# Substitutions at an antibody interface with a DUF4873 domain-containing protein

The target was a DUF4873 domain-containing protein from an Actinomycetes bacterium.

Target sequence: MSSYVGPAQLVLPDHTCEVEVNLHEFVDLTDALQSHWRGVVMNASFEPAEVVEVHIRIPGRGEAPASLAARRLVGNGLPPFRAS

Starting antibody Fv, with heavy chain (HC) and light chain (LC) each numbered sequentially: VH: EVQLQQSGPELVQPGASVKISCKTSGYDFTYDSIHWVKQSHGKSLEWIGGIDTDTGETSYKQSFKDKATLTVDKSSSTAYMELNSLTSEDSAVYYCATDESDYWGQGTLVTVSA VL: DILLTQSPAILSVSPGERVSFSCRASQSIKRAVHWFQQRINGSPRLLIEYAKIRLSGIPSRFSGSGSGTDFTLTINSVESEDIADYYCQQEYRRTRTFGSGTKLEIK

The predicted pose of the binder on its target:
């Protein structure tokens, strides 16, 4: 529940890539607006020169927006692996 | 507990080289990059470059591309920065930090004297 | 390079006052700005990342705001332990850059 290692889709503005990710959730119990998630794309063949806004989609679980800097991901709120 | 322990102060002559170490502990060294930052006395912080600790891939600020060389030793969980052809302009405190910059080394003072 | 302009160079306030630090980028960096505190003789300490995410262990009196080119770090009620230099950093490009810093003094 607090982490995910496995396959995902990296949804870019103009295409989608199949990737492997290692993601972690950080929950702030006193301020839910400070909760976020982070991770890395482990097998990235795409490393942007600038930060790109993307979505991470995990088959059978969910999808969440993130900022991608090189291969590092940061997202606000709920991670894409949180079961609904 | 995550720690980044840097090598001790260096007093060197102009034209020499110095190699600063940054030994990490308390986390998976290959998870993320290590970055290096310069701070000259009384001046702001200046990003030098970073190294992916798993792949060895580096990135540098253009002004440091011919000055600094970043390497890693996975077996000892240690990152290194070599500064070559030292001048008085290179006298500064040098820091290593984790990629997210949530952990920093204590700094290494390099003094280049005639 | 992306230039970050911090103003003012020095802020002098009394304990308990609200203070704000300005960081302006030479181009849009979206939310890819981070804020650091550096006390005398100390290493930099990350306070806020991606404009508004407060790191674990950072007091709630610290907050960040802004997007695009204009960013603000705010201390809601300044304490004596907040005497330090404060830097913004952009991570929009791999070649990160820092602002020149703002020194906080307590009267």
């Amino acid at each position: 529940m607090s982490s995910y290692v496995g396959p995902a889709q990296l949804v870019l503005p103009d295409h989608t890539c199949e990737v492997e990710v290692n993601l972690h959730e950080f929950v702030d119990l006193t301020d839910a607006l400070q909760s976020h998630w982070r991770g890395v794309v482990m097998n990235a063949s795409f490393e942007p020169a600038e930060v790109v806004e993307v979505h991470i989609r995990i088959p059978g679980r969910g999808e969440a927006p993130a900022s991608l800097a090189a291969r590092r991901l940061v997202g606000n709120g709920l991670p894409p692996f949180r079961a609904s | 507990e995550v720690q980044l322990q840097q090598s001790g102060p260096e007093l060197v002559q102009p034209g020499a080289s110095v190699k600063i170490s940054c030994k990490t502990s308390g986390y998976d060294f290959t998870y993320d990059s290590i970055h290096w930052v310069k701070q000259s006395h009384g001046k702001s912080l200046e990003w030098i470059g970073g190294i992916d600790t798993d792949t060895g891939e580096t990135s540098y600020k253009q002004s440091f591309k011919d000055k600094a060389t970043l390497t890693v030793d996975k077996s000892s969980s240690t990152a290194y920065m070599e500064l070559n052809s030292l001048t008085s302009e290179d006298s500064a405190v040098y820091y290593c930090a984790t990629d997210e910059s949530d952990y920093w080394g204590q700094g290494t003072l390099v003094t280049v004297s005639a | 390079d992306i230039l970050l302009t911090q103003s003012p160079a020095i802020l002098s306030v009394s304990p308990g006052e609200r203070v704000s630090f300005s960081c302006r980028a030479s181009q849009s960096i979206k939310r890819a700005v981070h804020w650091f505190q550096q006390r005398i003789n100390g290493s930099p300490r990350l306070l806020i990342e991606y404009a508004k995410i407060r790191l674990s262990g950072i007091p709630s009196r610290f907050s960040g705001s802004g997007s695009g080119t204009d960013f603000t770090l705010t201390i809601n009620s300044v304490e004596s332990e907040d005497i330090a230099d404060y830097y913004c950093q952009q991570e929009y490009r791999r070649t990160r850059t820092f602002g020149s810093g703002t020194k906080l003094e307590i009267k």

All structures and changes in binding described here were predicted by computation, and none was measured.

## CDR-L2, CDR-L3 and CDR-H3

After LC Y50E/I53V, the predicted affinity for the target was far lower than that of the starting design, which remained the baseline. In CDR-L2, LC Y50 had packed against target V74, and LC I53 against target H36. The mutant could not be placed reliably on the target, so its contacts were unknown. A charge beside a hydrophobic valine and a smaller packing surface were both plausible costs, but their effects could not be separated.

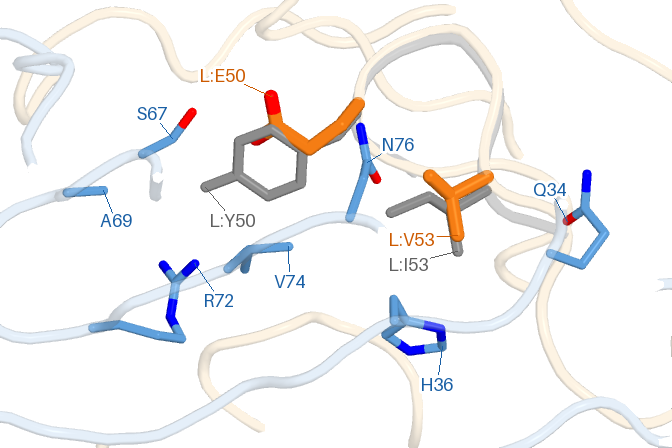
LC Y50E/I53V overlaid on the earlier pose near target H36 and V74, with old side chains in gray, new ones in orange and target residues in blue. The close-ups each come from a single predicted structure, whose polar contacts are dashed; the text goes by what most predictions agree on, which may be fewer bonds.

When HC E100D with LC R93K was assessed, the mutant was predicted to outperform the baseline. The shorter HC D100 kept the salt bridge to target R38 and the packing against target R72. LC K93 still lay against target E50, though without the salt bridge that arginine had made. These contacts did not explain the gain, and neither substitution could be credited alone. Both were carried forward.

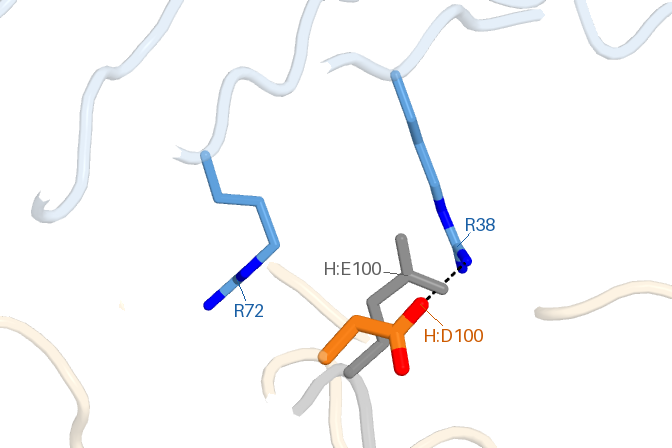
HC E100D beside target R38 and R72.

The mutant combining HC D102N with LC R54K showed greatly diminished binding in the model and was set aside. In the baseline, HC D102 formed a salt bridge with target R38. LC R54 formed one with target D31, and also packed against target Q34 and made a backbone hydrogen bond to it. Neither replacement held a stable contact. Lysine kept the positive charge, which suggested that the contacts of LC R54 also depended on the reach or shape of arginine.

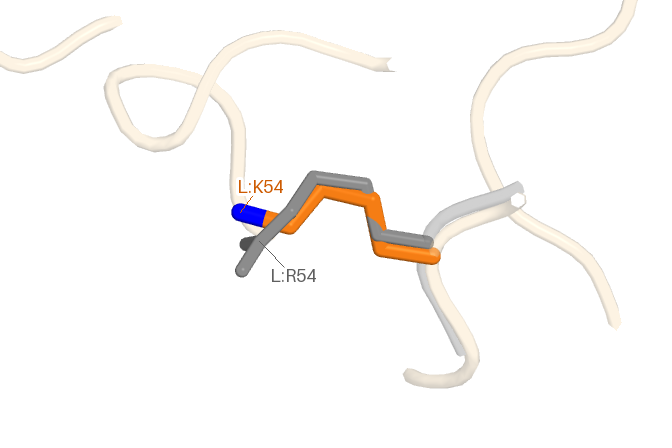
LC R54K, with the old binder overlaid on the new pose and no target residue near enough to draw.

## The patch around target V51

The predicted effect of LC Y92F was to strengthen binding, and it joined the baseline. Removing the hydroxyl from this CDR-L3 residue cost a hydrogen bond to target E50, but the ring still packed against target E50 and V51, and the main-chain hydrogen bond with V51 persisted. New packing appeared elsewhere, between HC D32 and target V40, HC D100 and target R38, and LC I53 and target N76. The ring appeared to matter more than its polar tip.

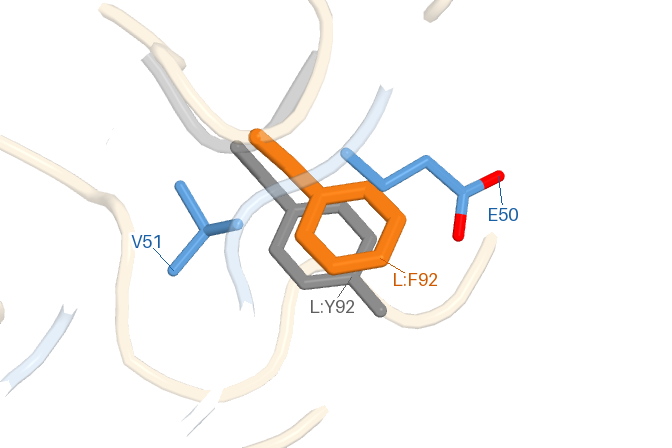
LC Y92F beside target E50 and V51.

After LC F92V, the computed affinity was far lower, and phenylalanine was retained. Its ring had rested against target E50 and V51, with its backbone hydrogen-bonded to V51, whereas the mutant gave no dependable binding geometry. Since tyrosine and phenylalanine both supported these contacts, the short, branched valine probably lacked the surface to replace an aromatic ring.

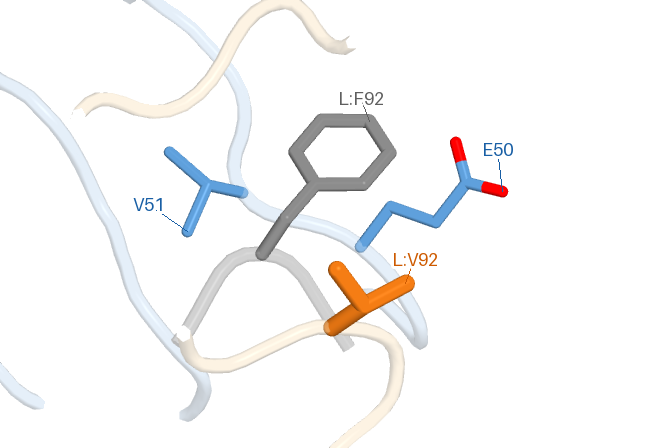
LC F92V overlaid on the earlier pose, with target E50 and V51.

On assessment, LC A32L was predicted to underperform the baseline by a wide margin and was not kept. This CDR-L1 alanine had packed against target V51, the same residue contacted by LC F92. The position of the mutant on the target was uncertain. Leucine suits a valine partner chemically, so a likely explanation was that the site had little room beyond a methyl group.

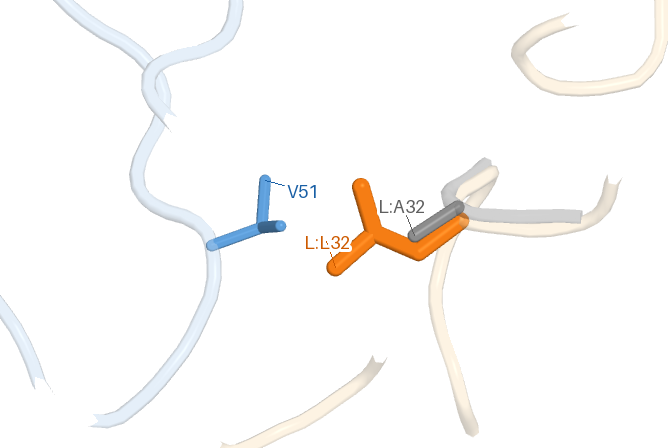
LC A32L overlaid on the earlier pose, with target V51.

## CDR-H3 and CDR-H1

Mutant HC D102G showed diminished binding in the model, and the aspartate stayed. Glycine removed the salt bridge from this CDR-H3 position to target R38 and made no lasting contact of its own. Packing was also lost between HC D32 and target V40, HC D100 and target R38, and LC Y50 and target S67. The missing charge, a more flexible loop, or both may have loosened the interface.

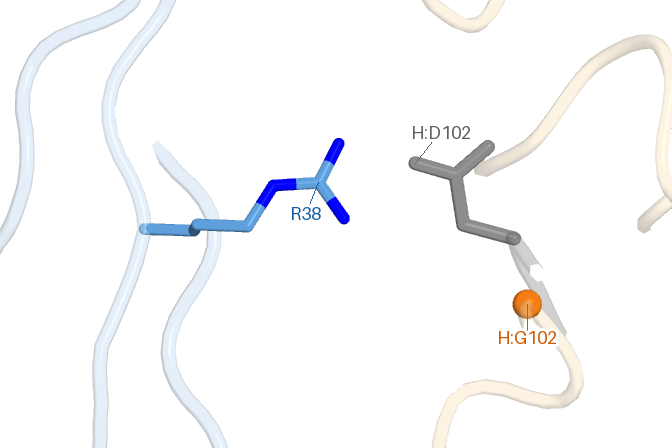
HC D102G with target R38.

What HC T30E did to predicted binding was strengthen it, and this mutant became the baseline. The CDR-H1 threonine had only grazed target R71, and the glutamate had no persistent partner. Next to it, HC Y31 exchanged its packing against target N22 and V40 for target M42, while HC D32 lost contact with V40. Added negative charge may have suited this arginine-rich target surface, but the direct contacts did not account for the improvement.

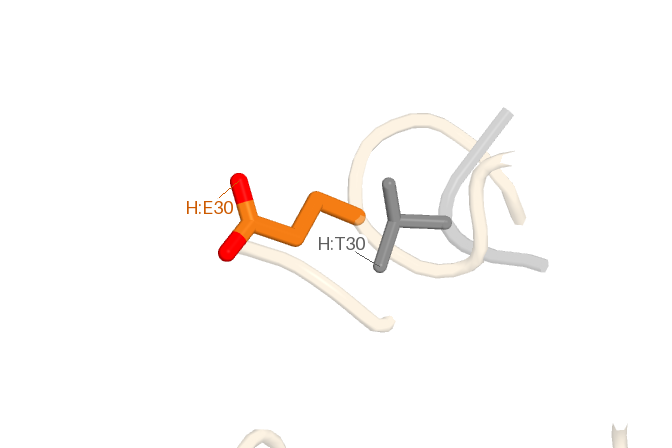
HC T30E, with no target residue near enough to draw.

## The surface around target R38, R72 and V74

After HC D99E with LC E91N, the expected affinity was lower, and neither substitution was kept. HC D99 in CDR-H3 and LC E91 in CDR-L3 had each formed a salt bridge with target R72. HC E99 merely packed against that arginine, also giving up a backbone hydrogen bond to it. LC N91 only brushed target V51 and A69, where glutamate had packed against A69. HC D100 gained a salt bridge to target R72, apparently too little compensation, and LC K52 and R54 lost their backbone hydrogen bonds to target Q34.

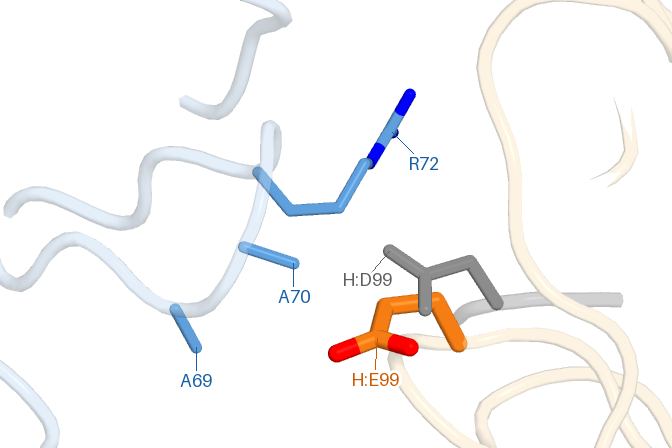
HC D99E with target A69, A70 and R72.

When assessed, LC Y50I fell far short of the baseline in predicted binding, so tyrosine was retained. The CDR-L2 tyrosine had spanned target S67 and V74. Isoleucine reached only V74, although LC I53 gained packing against target N76. Hydrophobicity alone thus seemed insufficient. A need for the broad ring would also fit the earlier mutant containing LC Y50E.

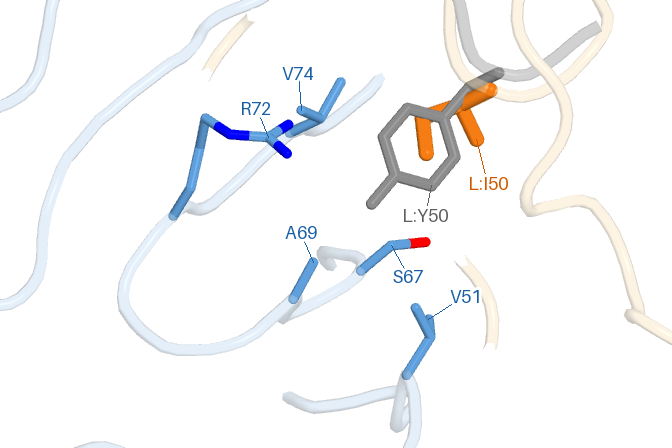
LC Y50I with target V51, S67, A69, R72 and V74.

Mutant LC E91N, now on its own, had diminished computed binding and was not adopted. The salt bridge to target R72 and the packing against target A69 again gave way to glancing contact with target V51 and A69, and LC K52 lost its backbone hydrogen bond to target Q34. Target R72 gained contacts with HC Y31, D99 and D100 and no longer lay near the like-charged LC R96. That these changes did not make up the loss suggested a specific role for the carboxylate of LC E91.

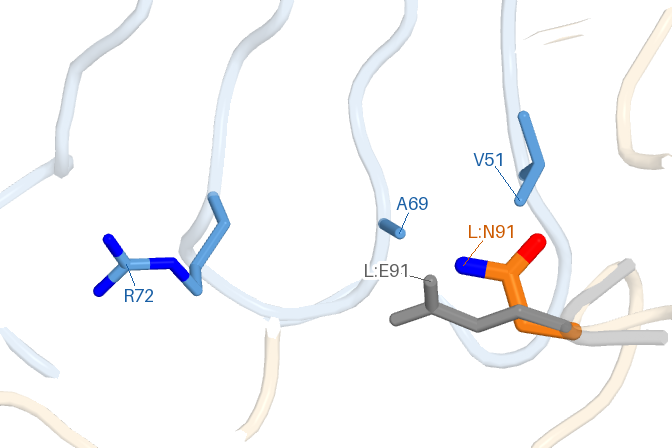
LC E91N with target V51, A69 and R72.

The modelled effect of HC D99E/D100Q was to weaken binding greatly, leaving the baseline unchanged. HC E99 again traded the salt bridge and backbone hydrogen bond to target R72 for simple packing. Neutral HC Q100 hydrogen-bonded to and packed against target R38, in place of the aspartate's salt bridge to R38 and packing against R72. Losing ionic pairing from these positions to both arginines at once could explain the size of the drop.

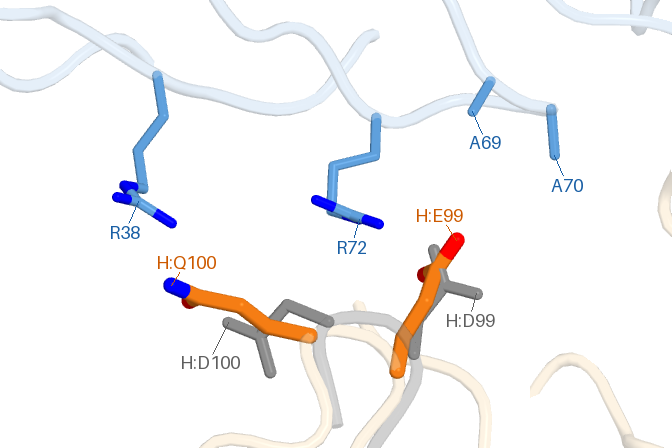
HC D99E/D100Q with target R38, A69, A70 and R72.

After HC D100Q with LC E91N, the predicted affinity was lower, and the pair was dropped. HC Q100 packed against target R38 and R72, but offered R38 a hydrogen bond instead of a salt bridge. LC N91 again lost the salt bridge to target R72, and LC K52 and R54 lost contacts with target Q34. The decline was broadly like that for LC E91N alone, perhaps cushioned by a new salt bridge between HC D32 and target R72.

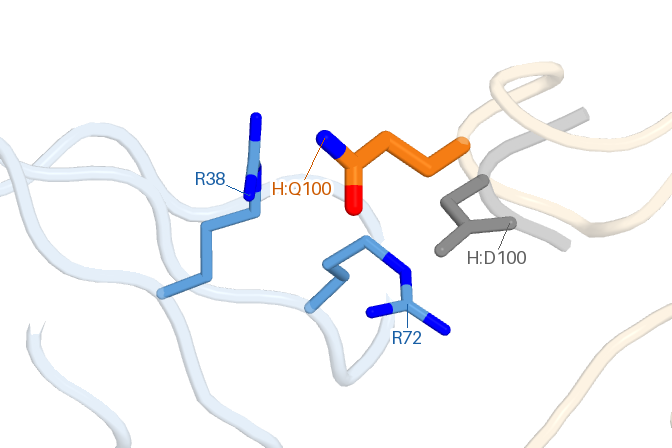
HC D100Q beside target R38 and R72.

What HC T53P/D99E did to computed binding was weaken it sharply, and neither substitution was retained. HC position 53, in CDR-H2, had no stable target contact as either threonine or proline. HC E99 kept a salt bridge to target R72 this time and packed against it, but again lacked the backbone hydrogen bond. HC Y31 also lost its packing against target M42. The longer acid may have fitted poorly, or proline may have distorted CDR-H2, and this mutant could not distinguish the two.

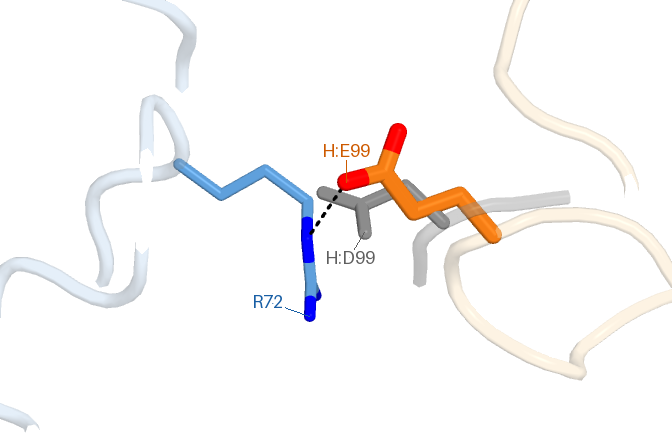
HC D99E beside target R72.

Assessment of HC T55V/D100N gave a mutant predicted to underperform the baseline, which was kept. In CDR-H2, HC T55 had made marginal contact with target R71, and valine made none consistently. HC N100 still packed against target R72 but lost the salt bridge to target R38, and LC Y50 lost contact with target S67. Because asparagine is about the size of aspartate, the lost charge was a plausible cause, although HC T55V may have contributed.

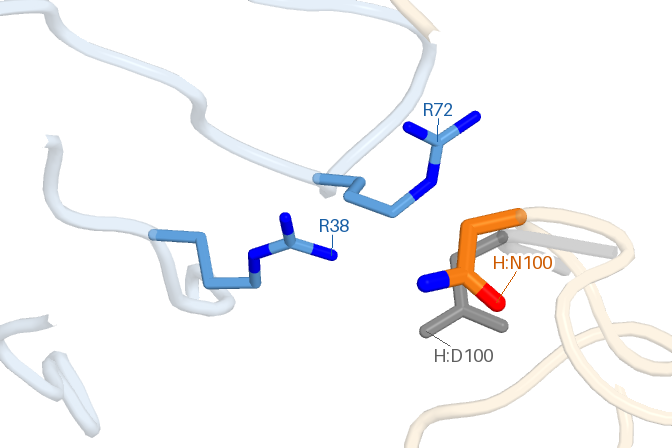
HC D100N beside target R38 and R72.

## The interface as a whole

The best design carried HC T30E/E100D and LC Y92F/R93K. It was predicted to bind far better than the starting design, and its interface was modelled with confidence.

Final sequence: VH: EVQLQQSGPELVQPGASVKISCKTSGYDFEYDSIHWVKQSHGKSLEWIGGIDTDTGETSYKQSFKDKATLTVDKSSSTAYMELNSLTSEDSAVYYCATDDSDYWGQGTLVTVSA VL: DILLTQSPAILSVSPGERVSFSCRASQSIKRAVHWFQQRINGSPRLLIEYAKIRLSGIPSRFSGSGSGTDFTLTINSVESEDIADYYCQQEFKRTRTFGSGTKLEIK

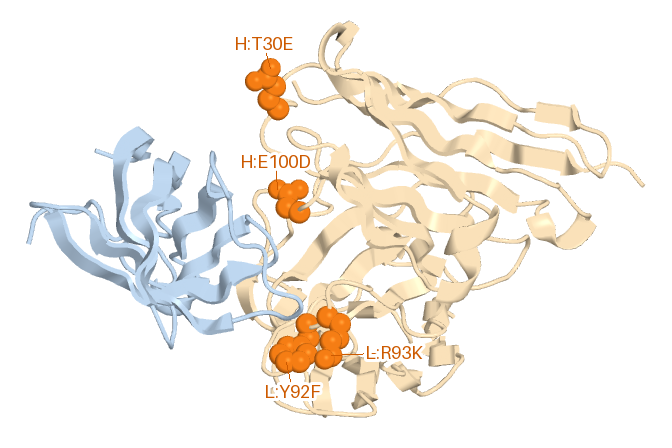
The final complex, with the target in pale blue, the binder in pale orange and side chains that differ from the start as orange spheres.

The predictions favored acidic side chains facing the target's arginines. HC D99 and LC E91 paired with target R72, HC D100 and LC E49 with target R38, and HC D52 and D54 with target R71. Aspartate was the preferred residue at HC 99 and 100, although both positions were varied only in combination with others. Single substitutions supported acids at LC 91, HC 102 and HC 30, even though the latter two lacked a steady contact in the final model.

Elsewhere, the predictions favored aromatic rings at LC 50, against target S67 and V74, and at LC 92, against target E50 and V51, along with a small residue at LC 32. Basic residues met the target's acidic loop: LC K93 formed a salt bridge with target E50 in the final model, and LC R94 engaged target E47 through A49. LC K52, I53 and R54 held target Q34 and H36.

On these predictions, the changes to avoid were neutralizing the acids near target R38 and R72, replacing either aromatic ring with a branched aliphatic side chain, and adding bulk at LC 32. Lengthening HC D99 or exchanging LC R54 for lysine also appeared unfavorable, on the weaker evidence of combined substitutions.